How does a protein grip a surface where oily side chains sit right beside charged ones? At this site, leucines and a phenylalanine share a helical face with arginine and aspartate, and burying a charge without a partner is costly. Our target is an alginate lyase domain-containing protein from Pararhizobium antarcticum, and our binder is a nanobody.

The target sequence: MIAETATVIADLGSDPLVARDDRADIIAWLTEIGSDTIIYFETSAGPKTRRNNHRFWAGLALAQIGRFTNNDGFVDWAEETYNLGVCQIDENGMLPLELDRGGYARNYHVYALRPLLATQHVLEGLGRHPETHCPGAIDRLRTTTTMAIADDGFFERLTGLRQVALPDENTYVSALRLNRLFVF

The starting nanobody: DVQLVESGGGLVQPGGSLRLSCAYSGSISSIARLDWYRQAPGKERELVAGIMAKEINYADSTNYADSVKGRFTISRDSAKNTVYLQMNSLKPEDTAVYYCNAFVLANLKGYDYWGQGTQVTVSS

The two are predicted to dock like this:
Amino acid sequence: MIAETATVIADLGSDPLVARDDRADIIAWLTEIGSDTIIYFETSAGPKTRRNNHRFWAGLALAQIGRFTNNDGFVDWAEETYNLGVCQIDENGMLPLELDRGGYARNYHVYALRPLLATQHVLEGLGRHPETHCPGAIDRLRTTTTMAIADDGFFERLTGLRQVALPDENTYVSALRLNRLFVF
Amino acid sequence: DVQLVESGGGLVQPGGSLRLSCAYSGSISSIARLDWYRQAPGKERELVAGIMAKEINYADSTNYADSVKGRFTISRDSAKNTVYLQMNSLKPEDTAVYYCNAFVLANLKGYDYWGQGTQVTVSS
């Protein structure tokens, strides 16, 4: 996925062994990917994709690409995406478009939380302090998602649908590790 | 602190129709989901149909027990604070006390509130 690729690229960008000529080629390639991603979400993506977890993962990718390429436009788009996502979190700490996933609602809340927390961390590391009209919202989502991981029945009762089992332990460990790496 | 009052139950012949209503009141802004349950004599209470009270942008905010799909329809009129269960093609096995339930979220905890129930009897 683009977001996982962006995470790997961010790790490479901190590697002092990357040669100067290879770096220029990487920057050019990432700049094309970042531009194409923005164009897709601004012109072609459907109404739900434009606003749900797909958008959030693209926001993380643009934050990492913008950091590596020193591109303020990409970082600006990532910050806009962060605020768009955070301001959808309701008073109960839920994302309505992920609730729409029925039996996957729990899975997609976990999946949506990761890029929002990681984007916040990257933006803060770049000296940004993303202003939002929705104070406290990200903490509500984190609280609800943490509770839902611990209580299999919460999303079942809320949606009226049995929830598909959470992904294997490696996927959850990755989500928890991202929380530890990018939050706090 | 949600109060629920069911109405519309009664006696009906097989193949007939009934419409149940559930008026809800009190702290209704915290209601996340409204459900119809039923309990036949000697059986456990079972979910019949439900509707998410705060659903936006999803065409299928409702769900149904397999035994009633295609025959029952849940709907909501938020202006009247009422949820409905339209029951068509009724069968003797639909005979039960039907209960309205509100699932309320407060301080990230869920609470169930129940109505008193209304009897539906399908008999020739």
């Amino acid at each position: 996925m683009i977001a996982e690729t962006a995470t790997v690229i961010a790790d490479l960008g901190s590697d002092p062994l990357v040669a100067r000529d290879d770096r220029a080629d990487i920057i050019a390639w990432l700049t094309e990917i970042g531009s194409d991603t923005i164009i897709y979400f601004e012109t072609s993506a459907g109404p739900k994709t434009r606003r749900n977890n797909h958008r959030f993962w693209a926001g993380l990718a643009l934050a990492q690409i913008g950091r590596f390429t020193n591109n303020d436009g990409f970082v600006d788009w990532a910050e806009e995406t962060y605020n768009l996502g955070v301001c959808q979190i309701d008073e109960n700490g839920m994302l309505p478009l992920e609730l729409d996933r029925g039996g996957y609602a729990r899975n997609y809340h976990v999946y949506a939380l990761r890029p929002l927390l990681a984007t916040q961390h990257v933006l803060e590391g770049l000296g940004r302090h993303p202003e939002t009209h929705c104070p406290g919202a990200i903490d509500r989502l984190r609280t609800t998602t943490t509770m839902a991981i611990a209580d299999d029945g919460f999303f079942e009762r809320l949606t009226g649908l049995r929830q598909v089992a959470l992904p294997d332990e490696n996927t959850y460990v990755s989500a928890l590790r991202l929380n530890r790496l990018f939050v706090f | 602190d949600v109060q629920l009052v069911e109405s519309g139950g009664g006696l009906v012949q097989p193949g007939g129709s009934l419409r149940l209503s559930c008026a809800y009141s009190g702290s209704i802004s915290s209601i996340a989901r409204l459900d119809w349950y039923r309990q036949a004599p000697g059986k456990e209470r079972e979910l019949v149909a439900g509707i998410m009270a705060k659903e936006i942008n999803y065409a299928d905010s409702t769900n149904y027990a397999d035994s009633v799909k295609g025959r029952f329809t849940i709907s909501r009129d938020s202006a009247k604070n009422t949820v409905y269960l339209q029951m068509n093609s009724l069968k003797p096995e639909d005979t039960a006390v039907y209960y309205c339930n509100a699932f309320v979220l407060a301080n990230l905890k869920g609470y169930d509130y129940w109505g008193q129930g209304t009897q539906v009897t399908v008999s020739s």

Every structure here, and every gain or loss in binding, comes from computation, with no experiment to confirm it. Residues are numbered sequentially along each chain, not by an antibody scheme. Mutations are always in the binder, and each variant is built on and compared with the incumbent, the best design so far.

## Variant 1: R33L, M52V and N57E

In CDR1, R33 lies against target L158 and T159, hydrogen-bonds to the T159 backbone, and sits near the like charge of target R157. In CDR2, M52 rests on target L99 and N57 grazes target D100.

With all three replaced, the variant ranks far worse. The model cannot place it reliably, so we can neither read its contacts nor blame one mutation.

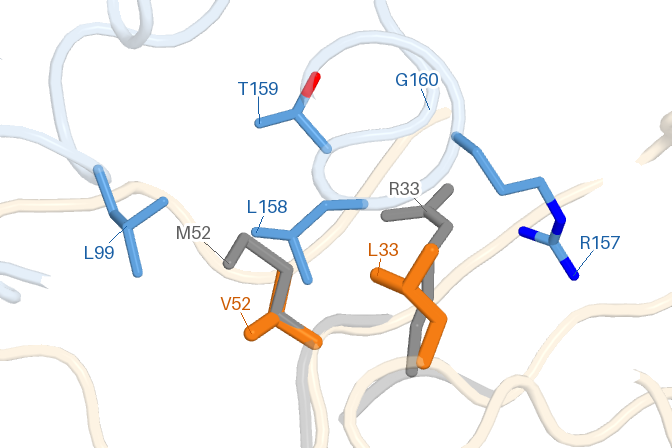
R33L and M52V are overlaid on the earlier pose near target L99 and R157 to G160, with old side chains gray, new ones orange and target residues blue. The close-ups each come from a single predicted structure, whose polar contacts are dashed; the text counts only contacts that most of the models share.

## Variant 2: R33K

Now only R33 changes, keeping its charge beside target R157, L158 and T159.

The ranking is essentially unchanged, and the starting design stays. K33 hydrogen-bonds to the backbone of target L158 instead of T159, and binder M52 reaches L158 too. But the binder loses contacts from Y58 to target D100, N63 to G160 and L108 to N92, so gains and losses may cancel.

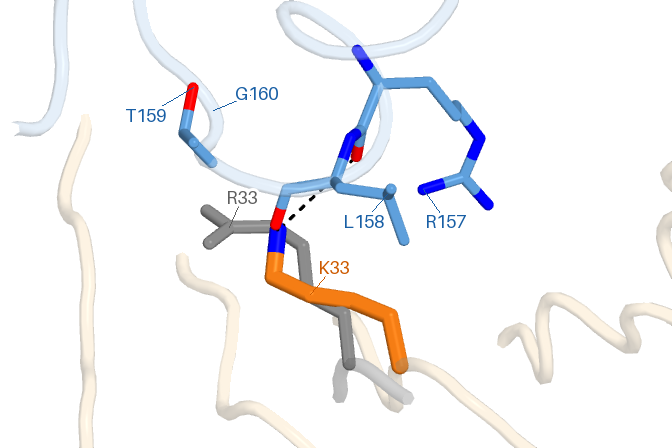
R33K is shown with target R157, L158, T159 and G160.

## Variant 3: A106R

A106, in CDR3, has no lasting contact with the target.

By the model, the arginine version is more likely to bind, and it becomes the incumbent. R106 finds no partner either. Elsewhere, binder M52 gains target L158 while Y58 leaves target D100. Any benefit seems indirect, and the contacts do not really explain it.

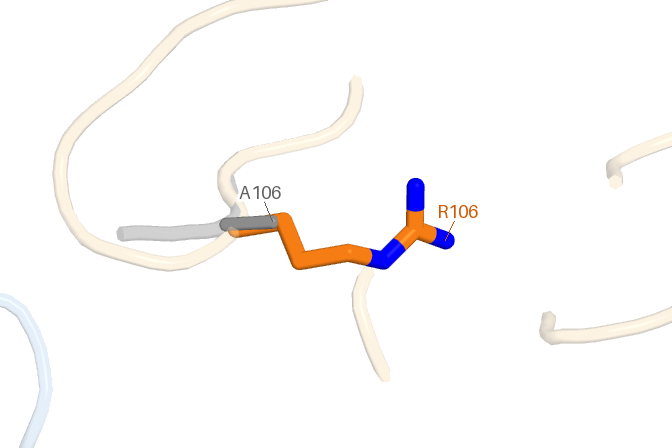
A106R is shown, with no target residue close enough to draw.

## Variant 4: I56T

In the incumbent, I56 of CDR2 leans on target L99 and D100. Threonine keeps the branching but adds a hydroxyl.

We expect a weaker binder from this mutation. T56 hydrogen-bonds to target D100 but gives up L99, and although binder R33 and Y58 pick up contacts, M52 loses target L158. The hydrogen bond probably fails to repay the lost nonpolar packing.

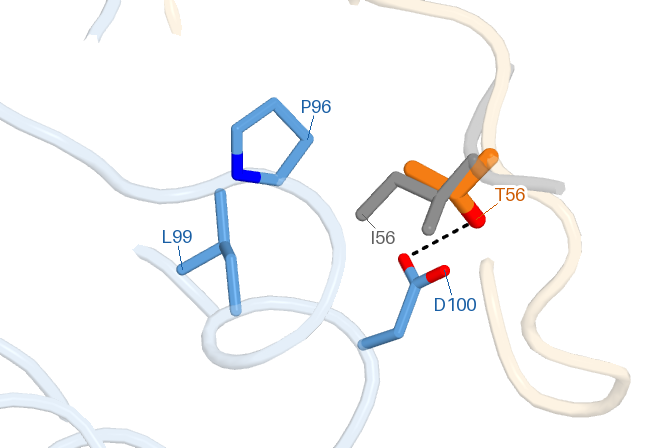
I56T is shown with target P96, L99 and D100.

## Variant 5: L105Y

L105, in CDR3, nestles against target N92 and F154. Tyrosine puts a larger, hydroxyl-bearing ring there.

The variant is far less likely to bind, by the model, which finds no trustworthy arrangement for the complex. The ring may be too bulky, or its hydroxyl unwelcome.

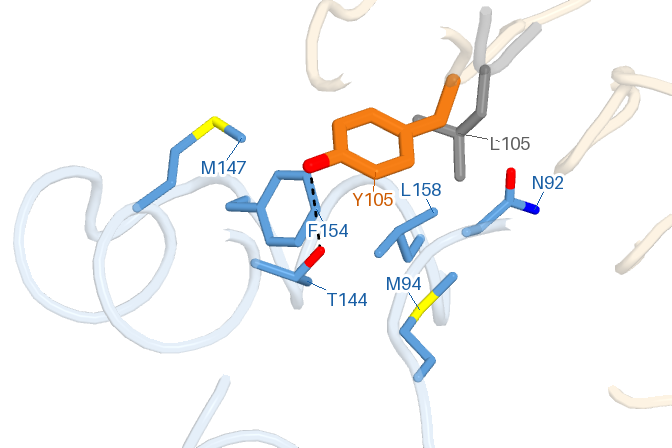
L105Y is shown among target N92, M94, M147, F154 and L158.

## Variant 6: N57K

N57 of CDR2 now just brushes target K48, and this mutation makes it positively charged.

The result ranks worse. K57 holds no target contact, and while binder Y58 gains target L97, M52 loses L158 and I56 loses L99. Repulsion from target K48 could be shifting the loop, though that is an inference.

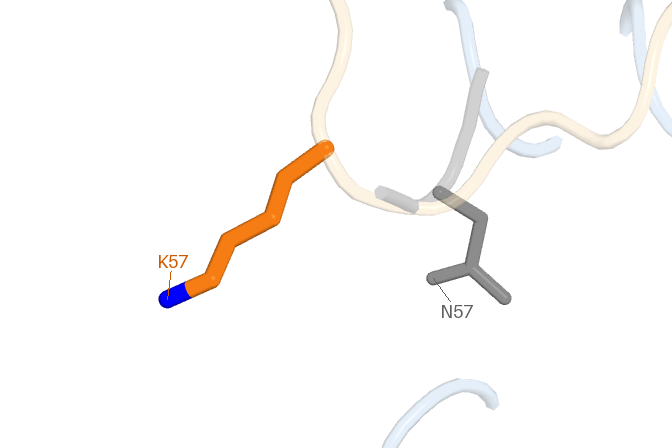
N57K is shown with the old binder overlaid on the new pose and no target residue near enough to draw.

## Variant 7: I56S

We return to I56, against target L99 and D100, with the smaller serine.

This variant is expected to bind more weakly than the incumbent. S56 hydrogen-bonds to target D100, and binder Y58 and A59 find target K48 and D100, respectively. Yet position 56 again loses L99, and M52 again loses L158. Both hydroxyl replacements suggest that nonpolar bulk is worth more here.

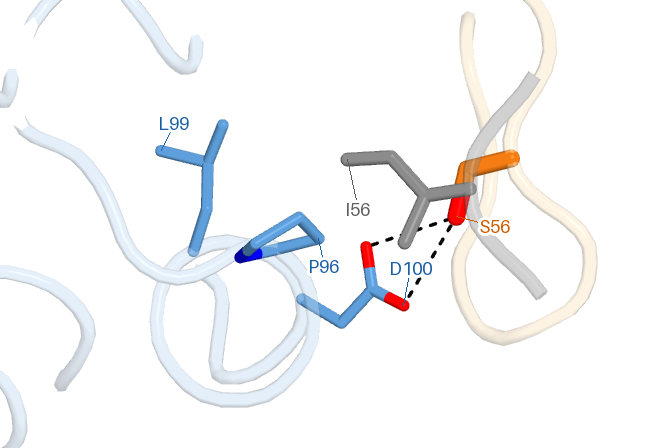
I56S is shown beside target P96, L99 and D100.

## Variant 8: L105F

Phenylalanine replaces L105 against target N92 and F154, offering a ring without the hydroxyl.

It ranks far worse, with no dependable binding geometry. So tyrosine's hydroxyl is unlikely to be the whole problem, and ring size or shape is the likelier cause.

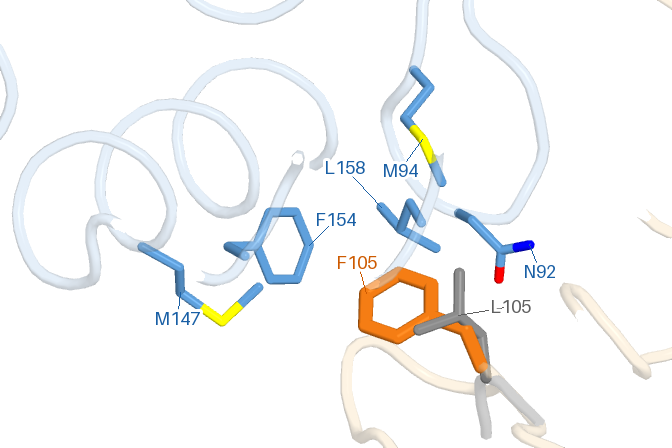
L105F is shown among target N92, M94, M147, F154 and L158.

## Variant 9: L105A

Next, the leucine touching target N92 and F154 shrinks to a methyl side chain.

The model finds this less likely to bind, though the drop is smaller than with either ring. Its placement is again uncertain. Plausibly, leucine fits a space that alanine underfills and aromatics crowd.

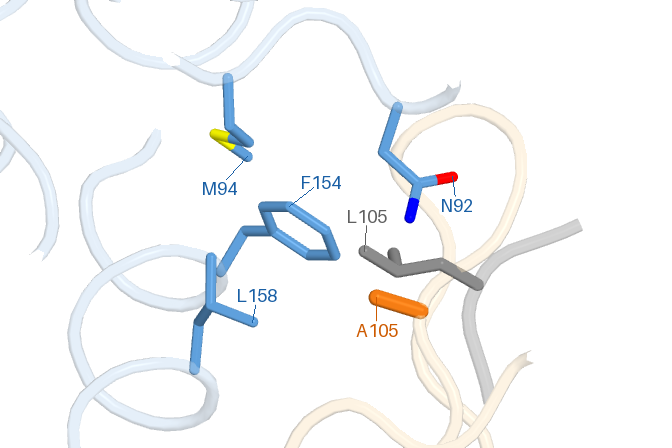
L105A is shown with target N92, M94, F154 and L158.

## Variant 10: R33L, N57Y and F103W

R33 touches target L158 and bonds to the T159 backbone, N57 skims target K48, and F103 of CDR3 lies against target R157 and L158.

Together, the mutations give what is expected to be a much weaker binder, with no credible docked structure. Both variants containing R33L fare badly, perhaps because leucine's side chain cannot hydrogen-bond, but neither isolates it.

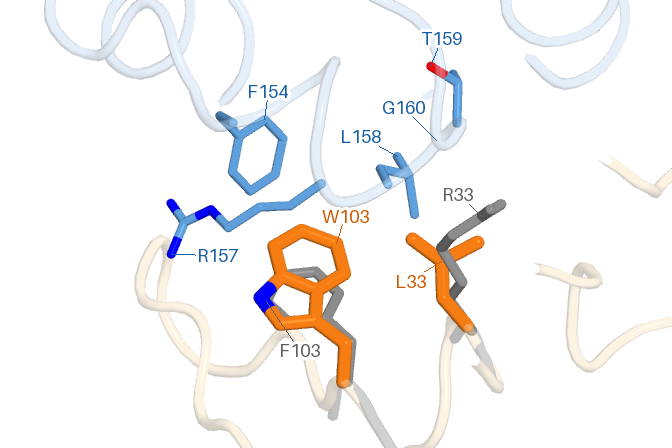
R33L and F103W are overlaid on the earlier pose near target F154, R157, L158 and T159.

## Variant 11: R33K with R106 present

R33, on target L158 and the T159 backbone, again becomes lysine, this time in a binder carrying A106R.

Here it ranks better and takes over as incumbent. K33 touches target L158 and hydrogen-bonds to its backbone, despite the nearby charge of R157. Binder L105 also gains L158, and N57 settles against target K48. The earlier losses do not recur, which may explain why the same mutation pays on this background.

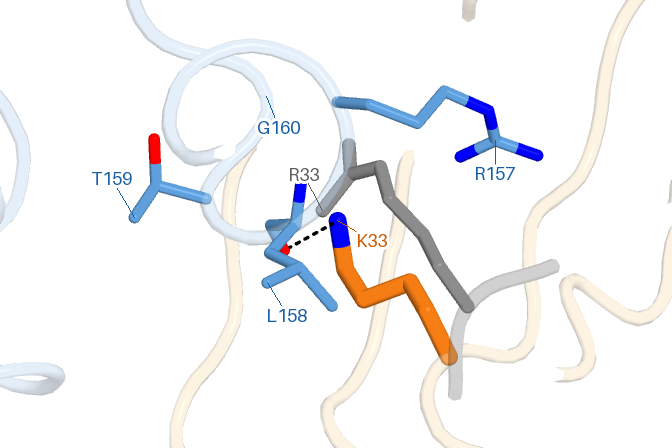
R33K is shown beside target R157, L158, T159 and G160.

## Variant 12: I28T, K54L and E55G

Neither I28 in CDR1 nor E55 in CDR2 engages the target, and K54 only glances off target E91.

The expected result is a stronger binder, so all three mutations carry forward. L54 meets target M94, while T28 and G55 stay out of contact. Binder Y58 gains target P96 and L99 and a hydrogen bond to D90. Meanwhile K33 loses its backbone bond, and I56 leaves target P96 and D100. Better nonpolar packing by CDR2 may be responsible, but we cannot divide the credit.

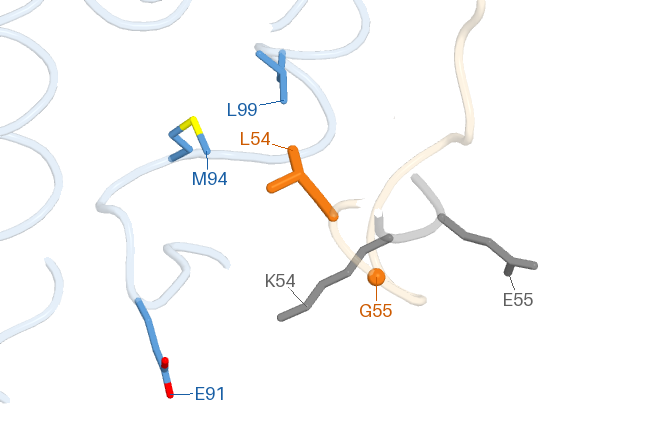
K54L and E55G are shown with target E91, M94 and L99.

## Variant 13: Y58R, F103K and D112P

Y58 covers target D90, P96 and L99, hydrogen-bonding to D90. F103 touches target R157 and L158, and D112 of CDR3 forms a salt bridge with R157.

This combination ranks far worse, and no convincing complex emerges. Removing two rings and an acid while putting lysine near target R157 could all hurt, but the effects are inseparable.

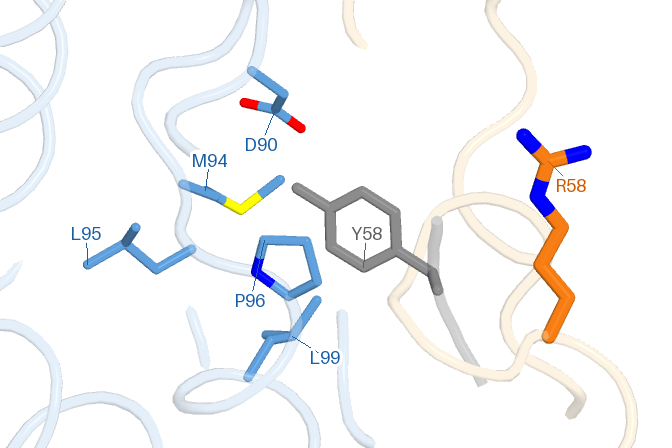
Y58R is overlaid on the earlier pose near target D90, M94, P96 and L99.

## Variant 14: A32V, K33R and L54G

A32 of CDR1 scarcely reaches target L158, K33 rests on it near R157, and L54 contacts target M94.

By the model, binding becomes less likely. V32 now presses on target L158, R33 bonds to the L158 and T159 backbones, and binder N63 bonds to the backbone of target G160. However, G54 touches nothing steadily, and M52 loses L158. Lost packing may again outweigh added hydrogen bonds, though no mutation is tested alone.

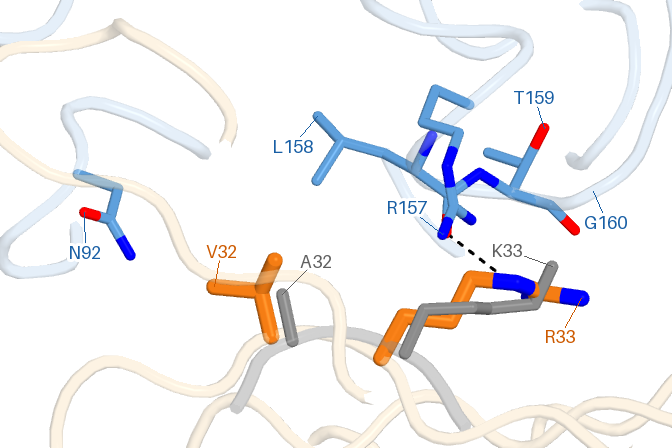
K33R and A32V are shown with target N92, R157, L158, T159 and G160.

## Variant 15: A53N

A53, in CDR2, makes no persistent target contact.

Asparagine ranks better and becomes the incumbent, although it makes none either. Binder K33 regains its bond to the target L158 backbone, M52 adds target T159, and L54 moves from target M94 to L99. Y58 gives up target L99 and its bond to D90. N53 may act by reshaping the loop.

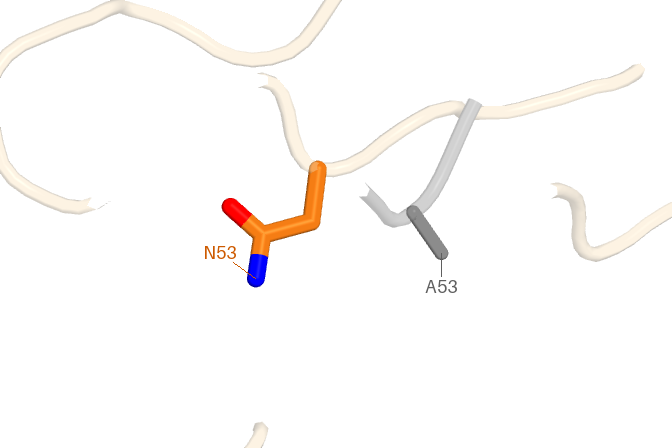
A53N is shown, with no target residue within drawing range.

## What the target wants

That variant is the best overall. It carries I28T, R33K, A53N, K54L, E55G and A106R, ranks far better than the start, and has a confidently predicted interface.

The final sequence: DVQLVESGGGLVQPGGSLRLSCAYSGSTSSIAKLDWYRQAPGKERELVAGIMNLGINYADSTNYADSVKGRFTISRDSAKNTVYLQMNSLKPEDTAVYYCNAFVLRNLKGYDYWGQGTQVTVSS

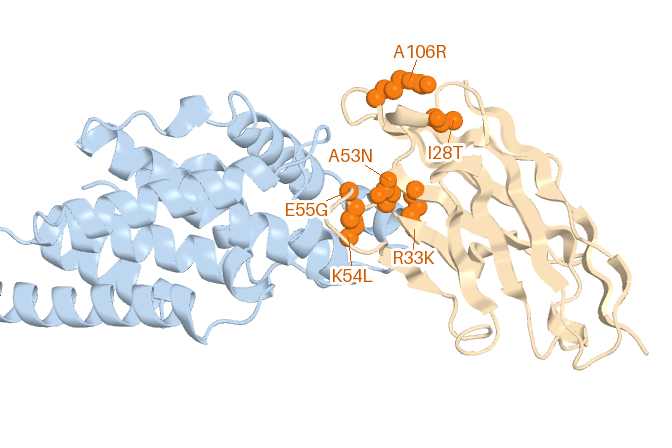
The whole final complex is shown, target pale blue and binder pale orange, with side chains that differ from the start as orange spheres.

The predictions favor polar partners around target R157: salt bridges from binder D35 and D112, and a hydrogen bond from N101. Beside it, target L158 gathers binder M52, F103, L105 and K33, the last also bonding to its backbone. Leucine is preferred at binder position 105, against target N92 and F154, while binder L108 covers target T143, T144 and M147.

On the other patch, the predictions favor nonpolar CDR2 side chains. Binder M52 and L54 meet target L99, Y58 lies on target P96 and L97, and isoleucine is preferred at 56. Hydrogen bonds from binder Y58 to target Q88 and S61 to target D100 complete the patch.

The modelled results argue against rings or alanine at binder position 105, small hydroxyl side chains at 56, and lysine at 57. More tentatively, they discourage leucine at 33 and replacing Y58, F103 and D112 together. Above all, they favor keeping close nonpolar packing on target L99 and L158 over trading it for extra hydrogen bonds.